# The interface between an antibody Fv and HxlR

The starting design was an antibody Fv of 222 residues, and modelling found no settled way for it to sit on its target, the helix-turn-helix transcriptional activator HxlR. All structures, and all judgements of whether a mutation strengthened, weakened or preserved binding, were computed rather than measured.

Target sequence: MRVCSEGFDEAFIDENRDMYAISFTQYILSGRWKHFILWYLREGPRRYSDIKKYLGGLSQGSLTKQLRELEQDGVIQREVYPEVPPRVEYSLTDRGKKLLPILEKMEAFGREYGG

Starting design: VH: EVQLVQSGAEVKKPGASVKVSCKASGYIFPPFAMYWVRQAPGQGLEWIGEINLLLDRTNFNEKFKSRATLTVDTSTSTAYLELSSLRSEDTAVYYCARDVDYDYWGQGTLVTVSS VL: DIQMTQSPSSLSASVGDRVTITCKASQNIEEMLAWFQQKPGKAPKGLIRSVDSLDSGVPSRFSGSGSGTDFTLTISSLQPEDFATYYCQQEFIVPYTFGQGTKVEIK

Residues are numbered sequentially along each chain, not by an antibody scheme. Binder residues carry the prefix VH or VL, and all others belong to HxlR. Each mutant was made from, and compared with, the best design up to that point, called the reference.

## The CDR loops of VH and VL

For VH I28M + VL S50R, the predicted outcome was a loss of affinity. The mutations put a flexible methionine into CDR-H1 and a long, positive side chain into CDR-L2. Neither design could be placed reliably, so no contact explained the loss.

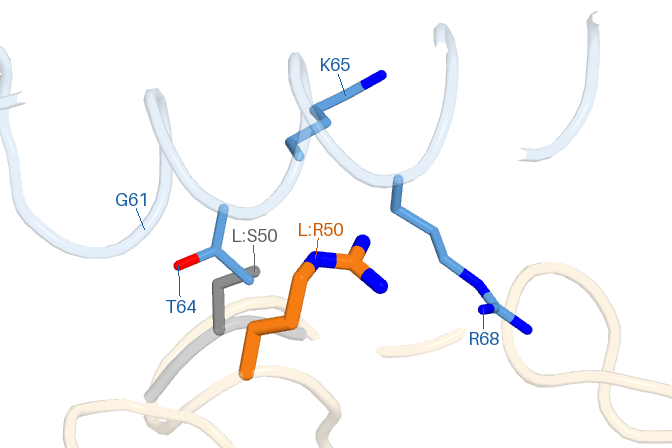
VL S50R beside target G61, T64, K65 and R68, with the old side chain in gray, the new one in orange and target residues in blue. Throughout, dashed lines are the polar contacts of just the one model drawn; only those that persist from model to model count as bonds in the text.

VH Y35E + VL I93F was predicted to make the Fv bind worse. CDR-H1 exchanged an aromatic ring for an acid, while CDR-L3 acquired a ring. The binder's position remained uncertain, as did the cause of the decline.

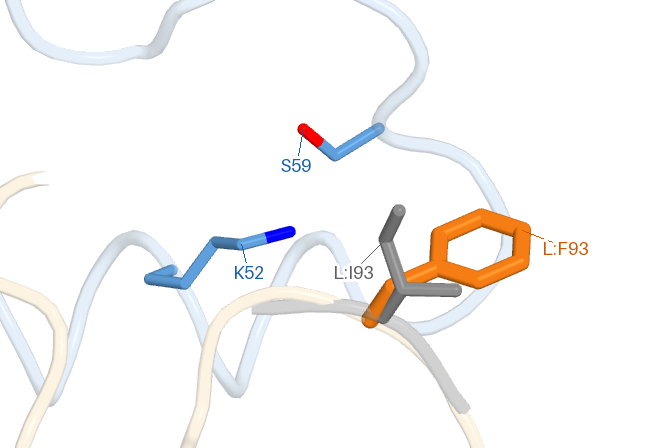
VL I93F near target K52 and S59, with the old binder laid onto the new pose.

The binder bearing VH L55G + VL V51P was computed to engage HxlR less tightly than the reference. Glycine may have loosened CDR-H2, or proline strained CDR-L2, but there were no dependable contacts to support either idea. The starting design remained the reference.

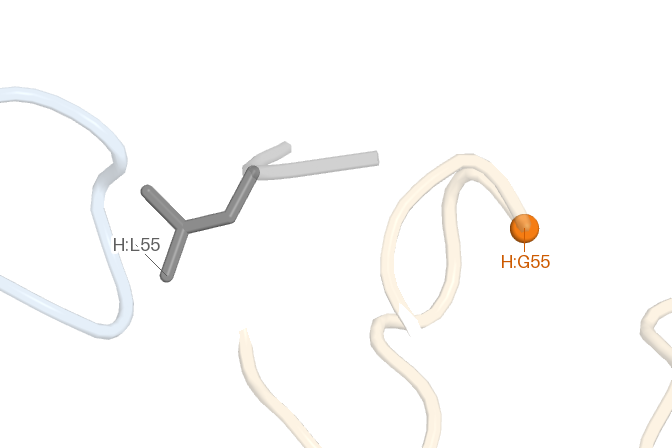
VH L55G, with the old binder laid onto the new pose and no target residue close enough to draw.

VL Y96W was a predicted gain for binding and became the reference. The Fv now took up a defined position, with this CDR-L3 tryptophan lying against target R68 and R78. An indole offers arginine a broader electron-rich face than tyrosine does, which may have helped to anchor the complex.

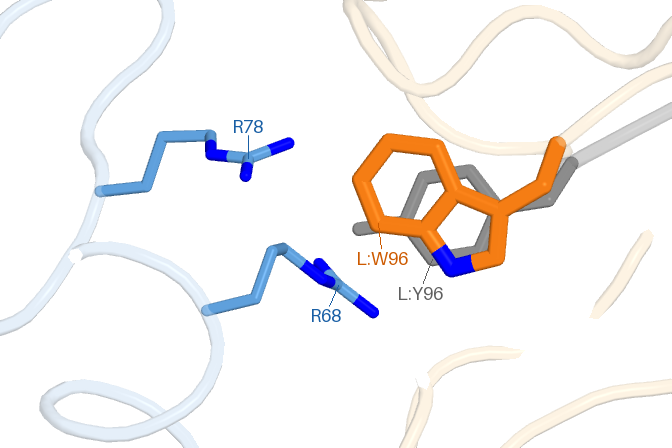
VL Y96W with target R68 and R78.

## CDR-H2, CDR-H3 and the light-chain polar contacts

The VH L54I mutant was expected to associate with HxlR far less readily than the reference. The CDR-H2 leucine had rested against target D73 and R95, with a backbone hydrogen bond to R95. With isoleucine, the complex was no longer well defined. Since the two residues match in size, the site probably depended on shape, and branching near the backbone may have disturbed the fit.

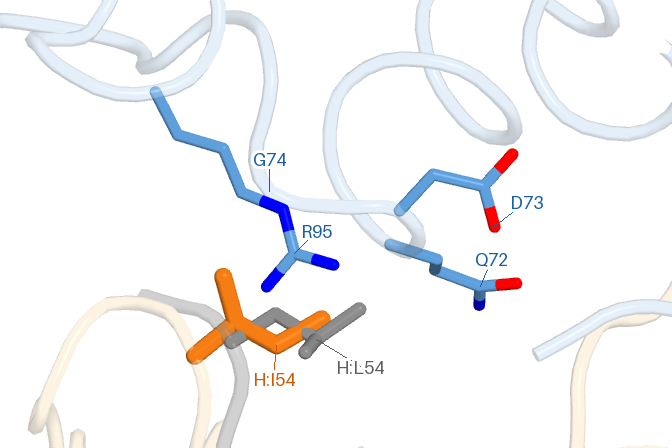
VH L54I among target Q72, D73, G74 and R95.

Predicted binding placed VH D101Y + VL S50R far below the reference. VH D101 in CDR-H3 had only grazed target K65, while VL S50 had touched S62 and hydrogen-bonded to T64. The mutant had no reliable placement. Removing an acid near a lysine could have been costly, as could forcing arginine into a small polar site, but the effects were not separated.

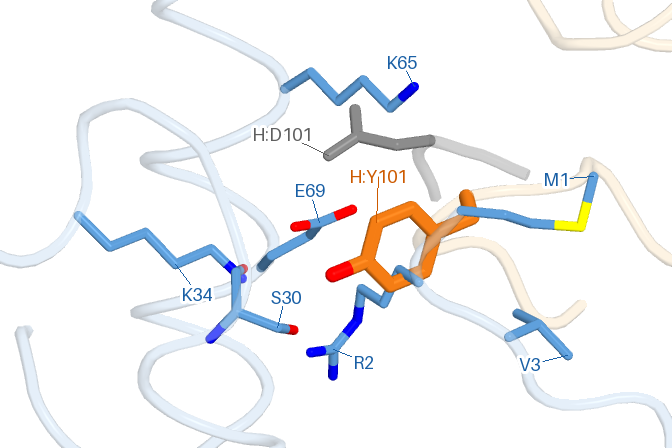
VH D101Y, laid onto the earlier design's pose, with target M1, R2, V3, S30, K34, K65 and E69.

For VH L54E + VL E31D, the prediction was a loss of affinity, and the binding orientation became uncertain. VL E31 in CDR-L1 had hydrogen-bonded to target Y48 and formed a salt bridge with K52, which the shorter aspartate might not reach. Glutamate at VH 54 may also have been repelled by target D73.

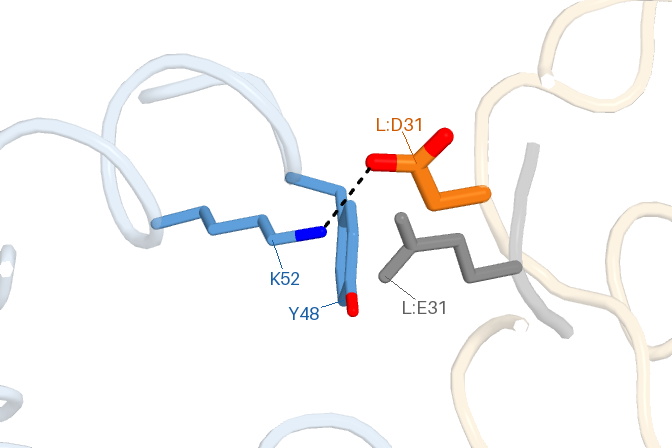
VL E31D with target Y48 and K52.

## CDR-H1 and the light-chain loops

VH A33I + VL S53G made the Fv bind far worse in the calculations. VH A33 had contacted target Q72, and VL S53 in CDR-L2 had contacted S62, but the mutant could not be positioned with confidence. A branched side chain may have fitted poorly beside Q72, or glycine may have left CDR-L2 too mobile.

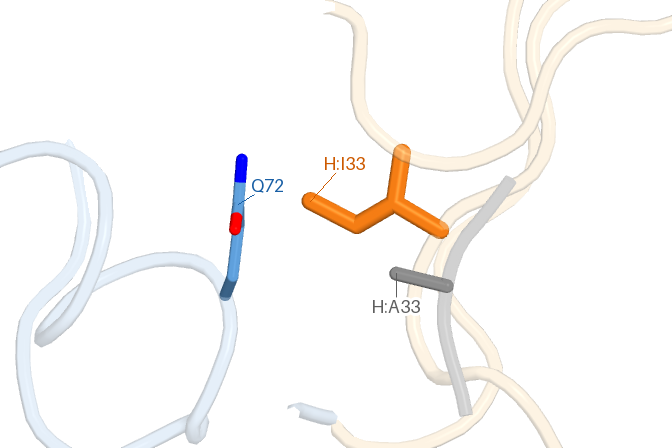
VH A33I beside target Q72.

The binder bearing VH A33Y + VL I93M was predicted to engage HxlR more tightly than the reference, and both mutations were carried forward. VH Y33 kept the contact with target Q72, so this site could hold a large side chain. VL M93 stayed against the nonpolar V80 and P86 but left V88. Elsewhere, VH D101 gained a salt bridge with K65, while VH V2 parted from target V3 and VH L55 from E71. The ring may have covered Q72 better, or methionine may have adapted better to its patch, but neither was tested alone.

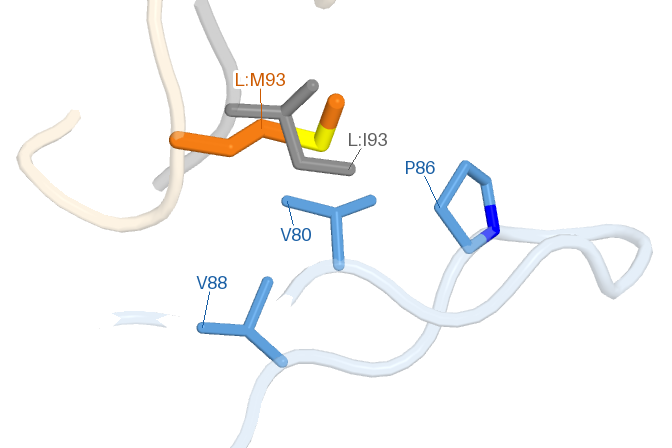
VL I93M with target V80, P86 and V88.

## The base of CDR-H3 and the edge of CDR-L1

VH R98S was a large predicted loss for binding. The arginine had contacted target M1, and with serine the complex lost its definition. That terminal contact hardly explained so large an effect. Arginine here often braces CDR-H3 in antibodies, so a change in loop shape was a plausible cause.

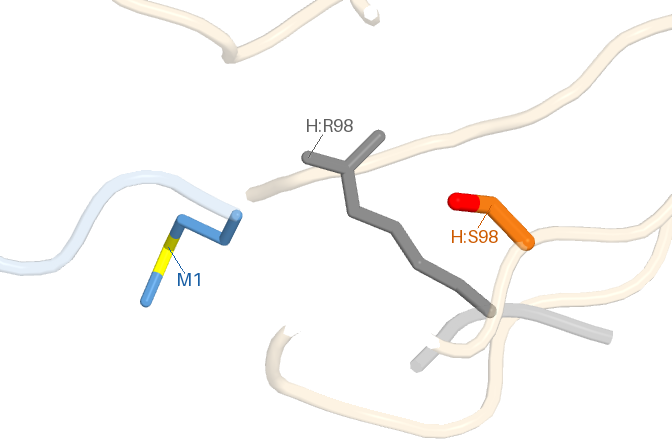
VH R98S beside target M1.

The VH M34A + VH Y102F mutant was expected to associate more readily than the reference, which it replaced. Neither residue at VH 34 in CDR-H1 made a lasting target contact. Nor had VH Y102 in CDR-H3, and its replacement only brushed R68. The benefit was therefore probably indirect, and new contacts did appear in CDR-H2: VH N52 met Q72, VH L55 returned to E71, and VH R57 hydrogen-bonded to Q77. Which mutation was responsible remained unknown.

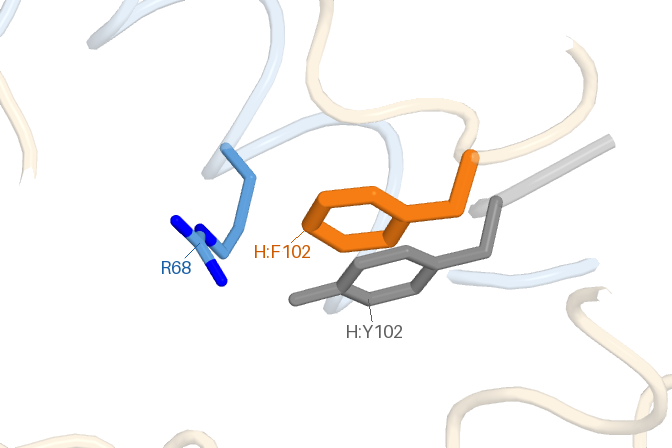
VH Y102F beside target R68.

Computed binding placed VL Q27W roughly level with the reference, and it was not retained. The CDR-L1 glutamine had skimmed target P85 and P86, whereas tryptophan lay against both, as aromatic rings often do with proline. However, VL S50 shifted from S62 towards G61, and VH D101 lost its close packing with K65. These changes may have offset the added contact.

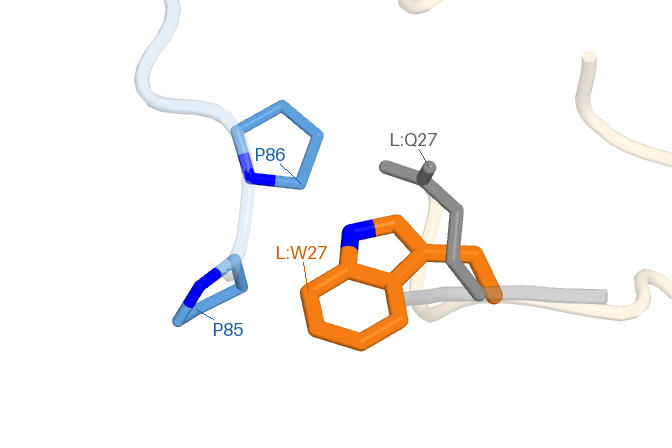
VL Q27W with target P85 and P86.

## Around the target helix bearing R68 and Q72

For VH Y27F + VH L54R, the predicted outcome was lower affinity. The CDR-H1 ring moved from target V3 to I13. VH R54 met F24 in place of D73 and brought its positive charge near R95, while VH N52 lost its packing with Q72 and VH R57 its hydrogen bonds to Q77 and R78. Repulsion may have displaced CDR-H2, and new contacts with target M1 and R2 evidently did not compensate.

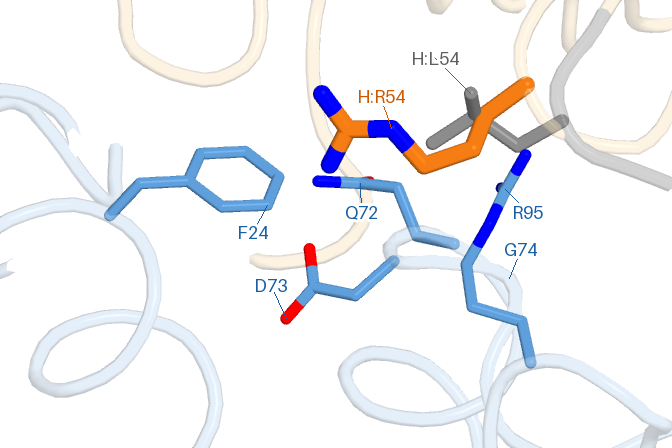
VH L54R among target F24, Q72, D73, G74 and R95.

VL S50Y + VL E91R was predicted to make the Fv bind far worse. VL S50 had hydrogen-bonded to target S62, T64 and the backbone of L63 and T64, whereas tyrosine merely leaned on T64 and K65. VL E91 in CDR-L3 had formed a salt bridge with R68 and a backbone hydrogen bond to R78, but arginine kept only a glancing contact with R78. VH E50 also lost its bridge to R68, although VH D99 gained one. Both the charge reversal beside target arginines and the lost serine bonds were plausible causes.

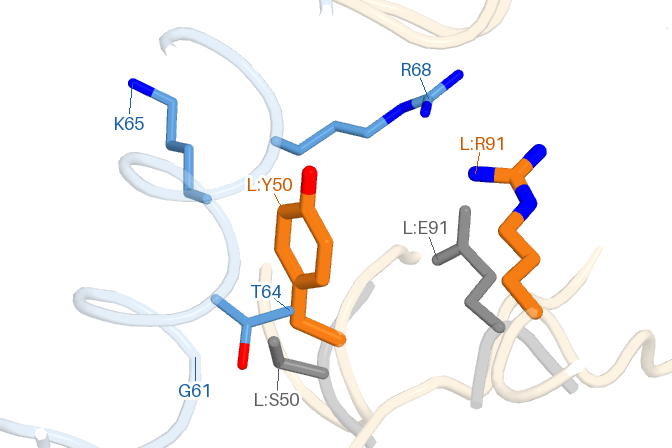
VL S50Y + VL E91R with target G61, T64, K65 and R68, the old binder laid onto the new pose.

The binder bearing VH Y33A + VH V100A was computed to engage HxlR less tightly than the reference. VH Y33 had by then been hydrogen-bonding to target R68 as well as covering Q72, and alanine scarcely reached Q72. VH V100 in CDR-H3 had nestled among R68, E69 and Q72. Alanine there made backbone hydrogen bonds to R68 and Q72 but packed only against R68. Together, the truncations probably left too little surface against this helix.

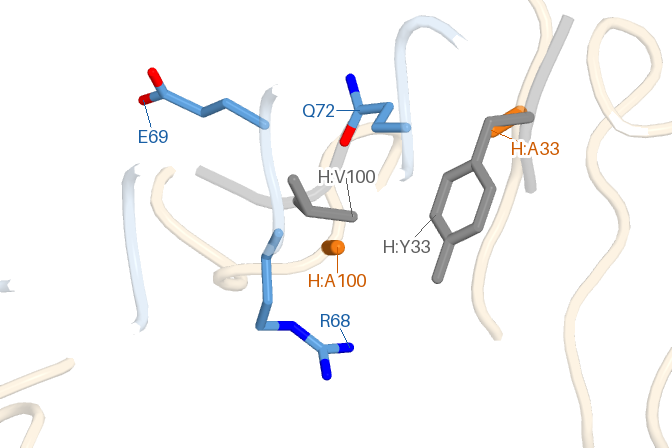
VH Y33A + VH V100A with target R68, E69 and Q72.

## The interface as a whole

The best design combined VH A33Y + M34A + Y102F with VL I93M + Y96W. Its predicted binding was far better than that of the starting design, although its interface was modelled with only moderate confidence.

Final design: VH: EVQLVQSGAEVKKPGASVKVSCKASGYIFPPFYAYWVRQAPGQGLEWIGEINLLLDRTNFNEKFKSRATLTVDTSTSTAYLELSSLRSEDTAVYYCARDVDFDYWGQGTLVTVSS VL: DIQMTQSPSSLSASVGDRVTITCKASQNIEEMLAWFQQKPGKAPKGLIRSVDSLDSGVPSRFSGSGSGTDFTLTISSLQPEDFATYYCQQEFMVPWTFGQGTKVEIK

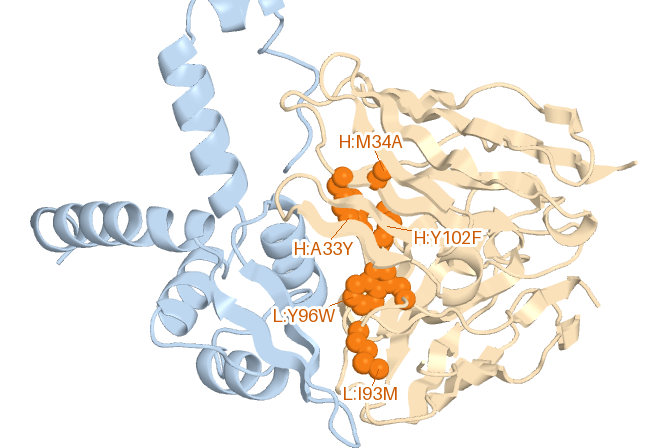
The whole final complex, with HxlR in pale blue, the binder in pale orange and the side chains that differ from the start as orange spheres.

The predictions favored a binder that surrounded target R68 with acids and aromatic rings. VH E50 and VL E91 supplied salt bridges, VH Y33 a hydrogen bond, and VL W96, the only improvement isolated by a single mutation, a broad face against R68 and R78. Nearby, VH Y33, N52 and V100 enclosed target Q72. The lysines K52 and K65 were met by the acids VL E31 and VH D101, and the S62–T64 segment by small hydroxyl side chains at VL 50 and 53. Nonpolar residues completed the site, with VH I28 and F29 against the aromatic patch around target Y20, and VL F92 and M93 against target V80, P86 and V88.

The predictions also favored keeping VH L54, where even isoleucine was poorly tolerated, and VH R98. Mutants fared worse when they placed a bulky residue at VL 50, a positive charge at VL 91 or either charge at VH 54, or shortened VH 33 and 100 together. These last cautions came from paired mutations, so they were less certain for any one position.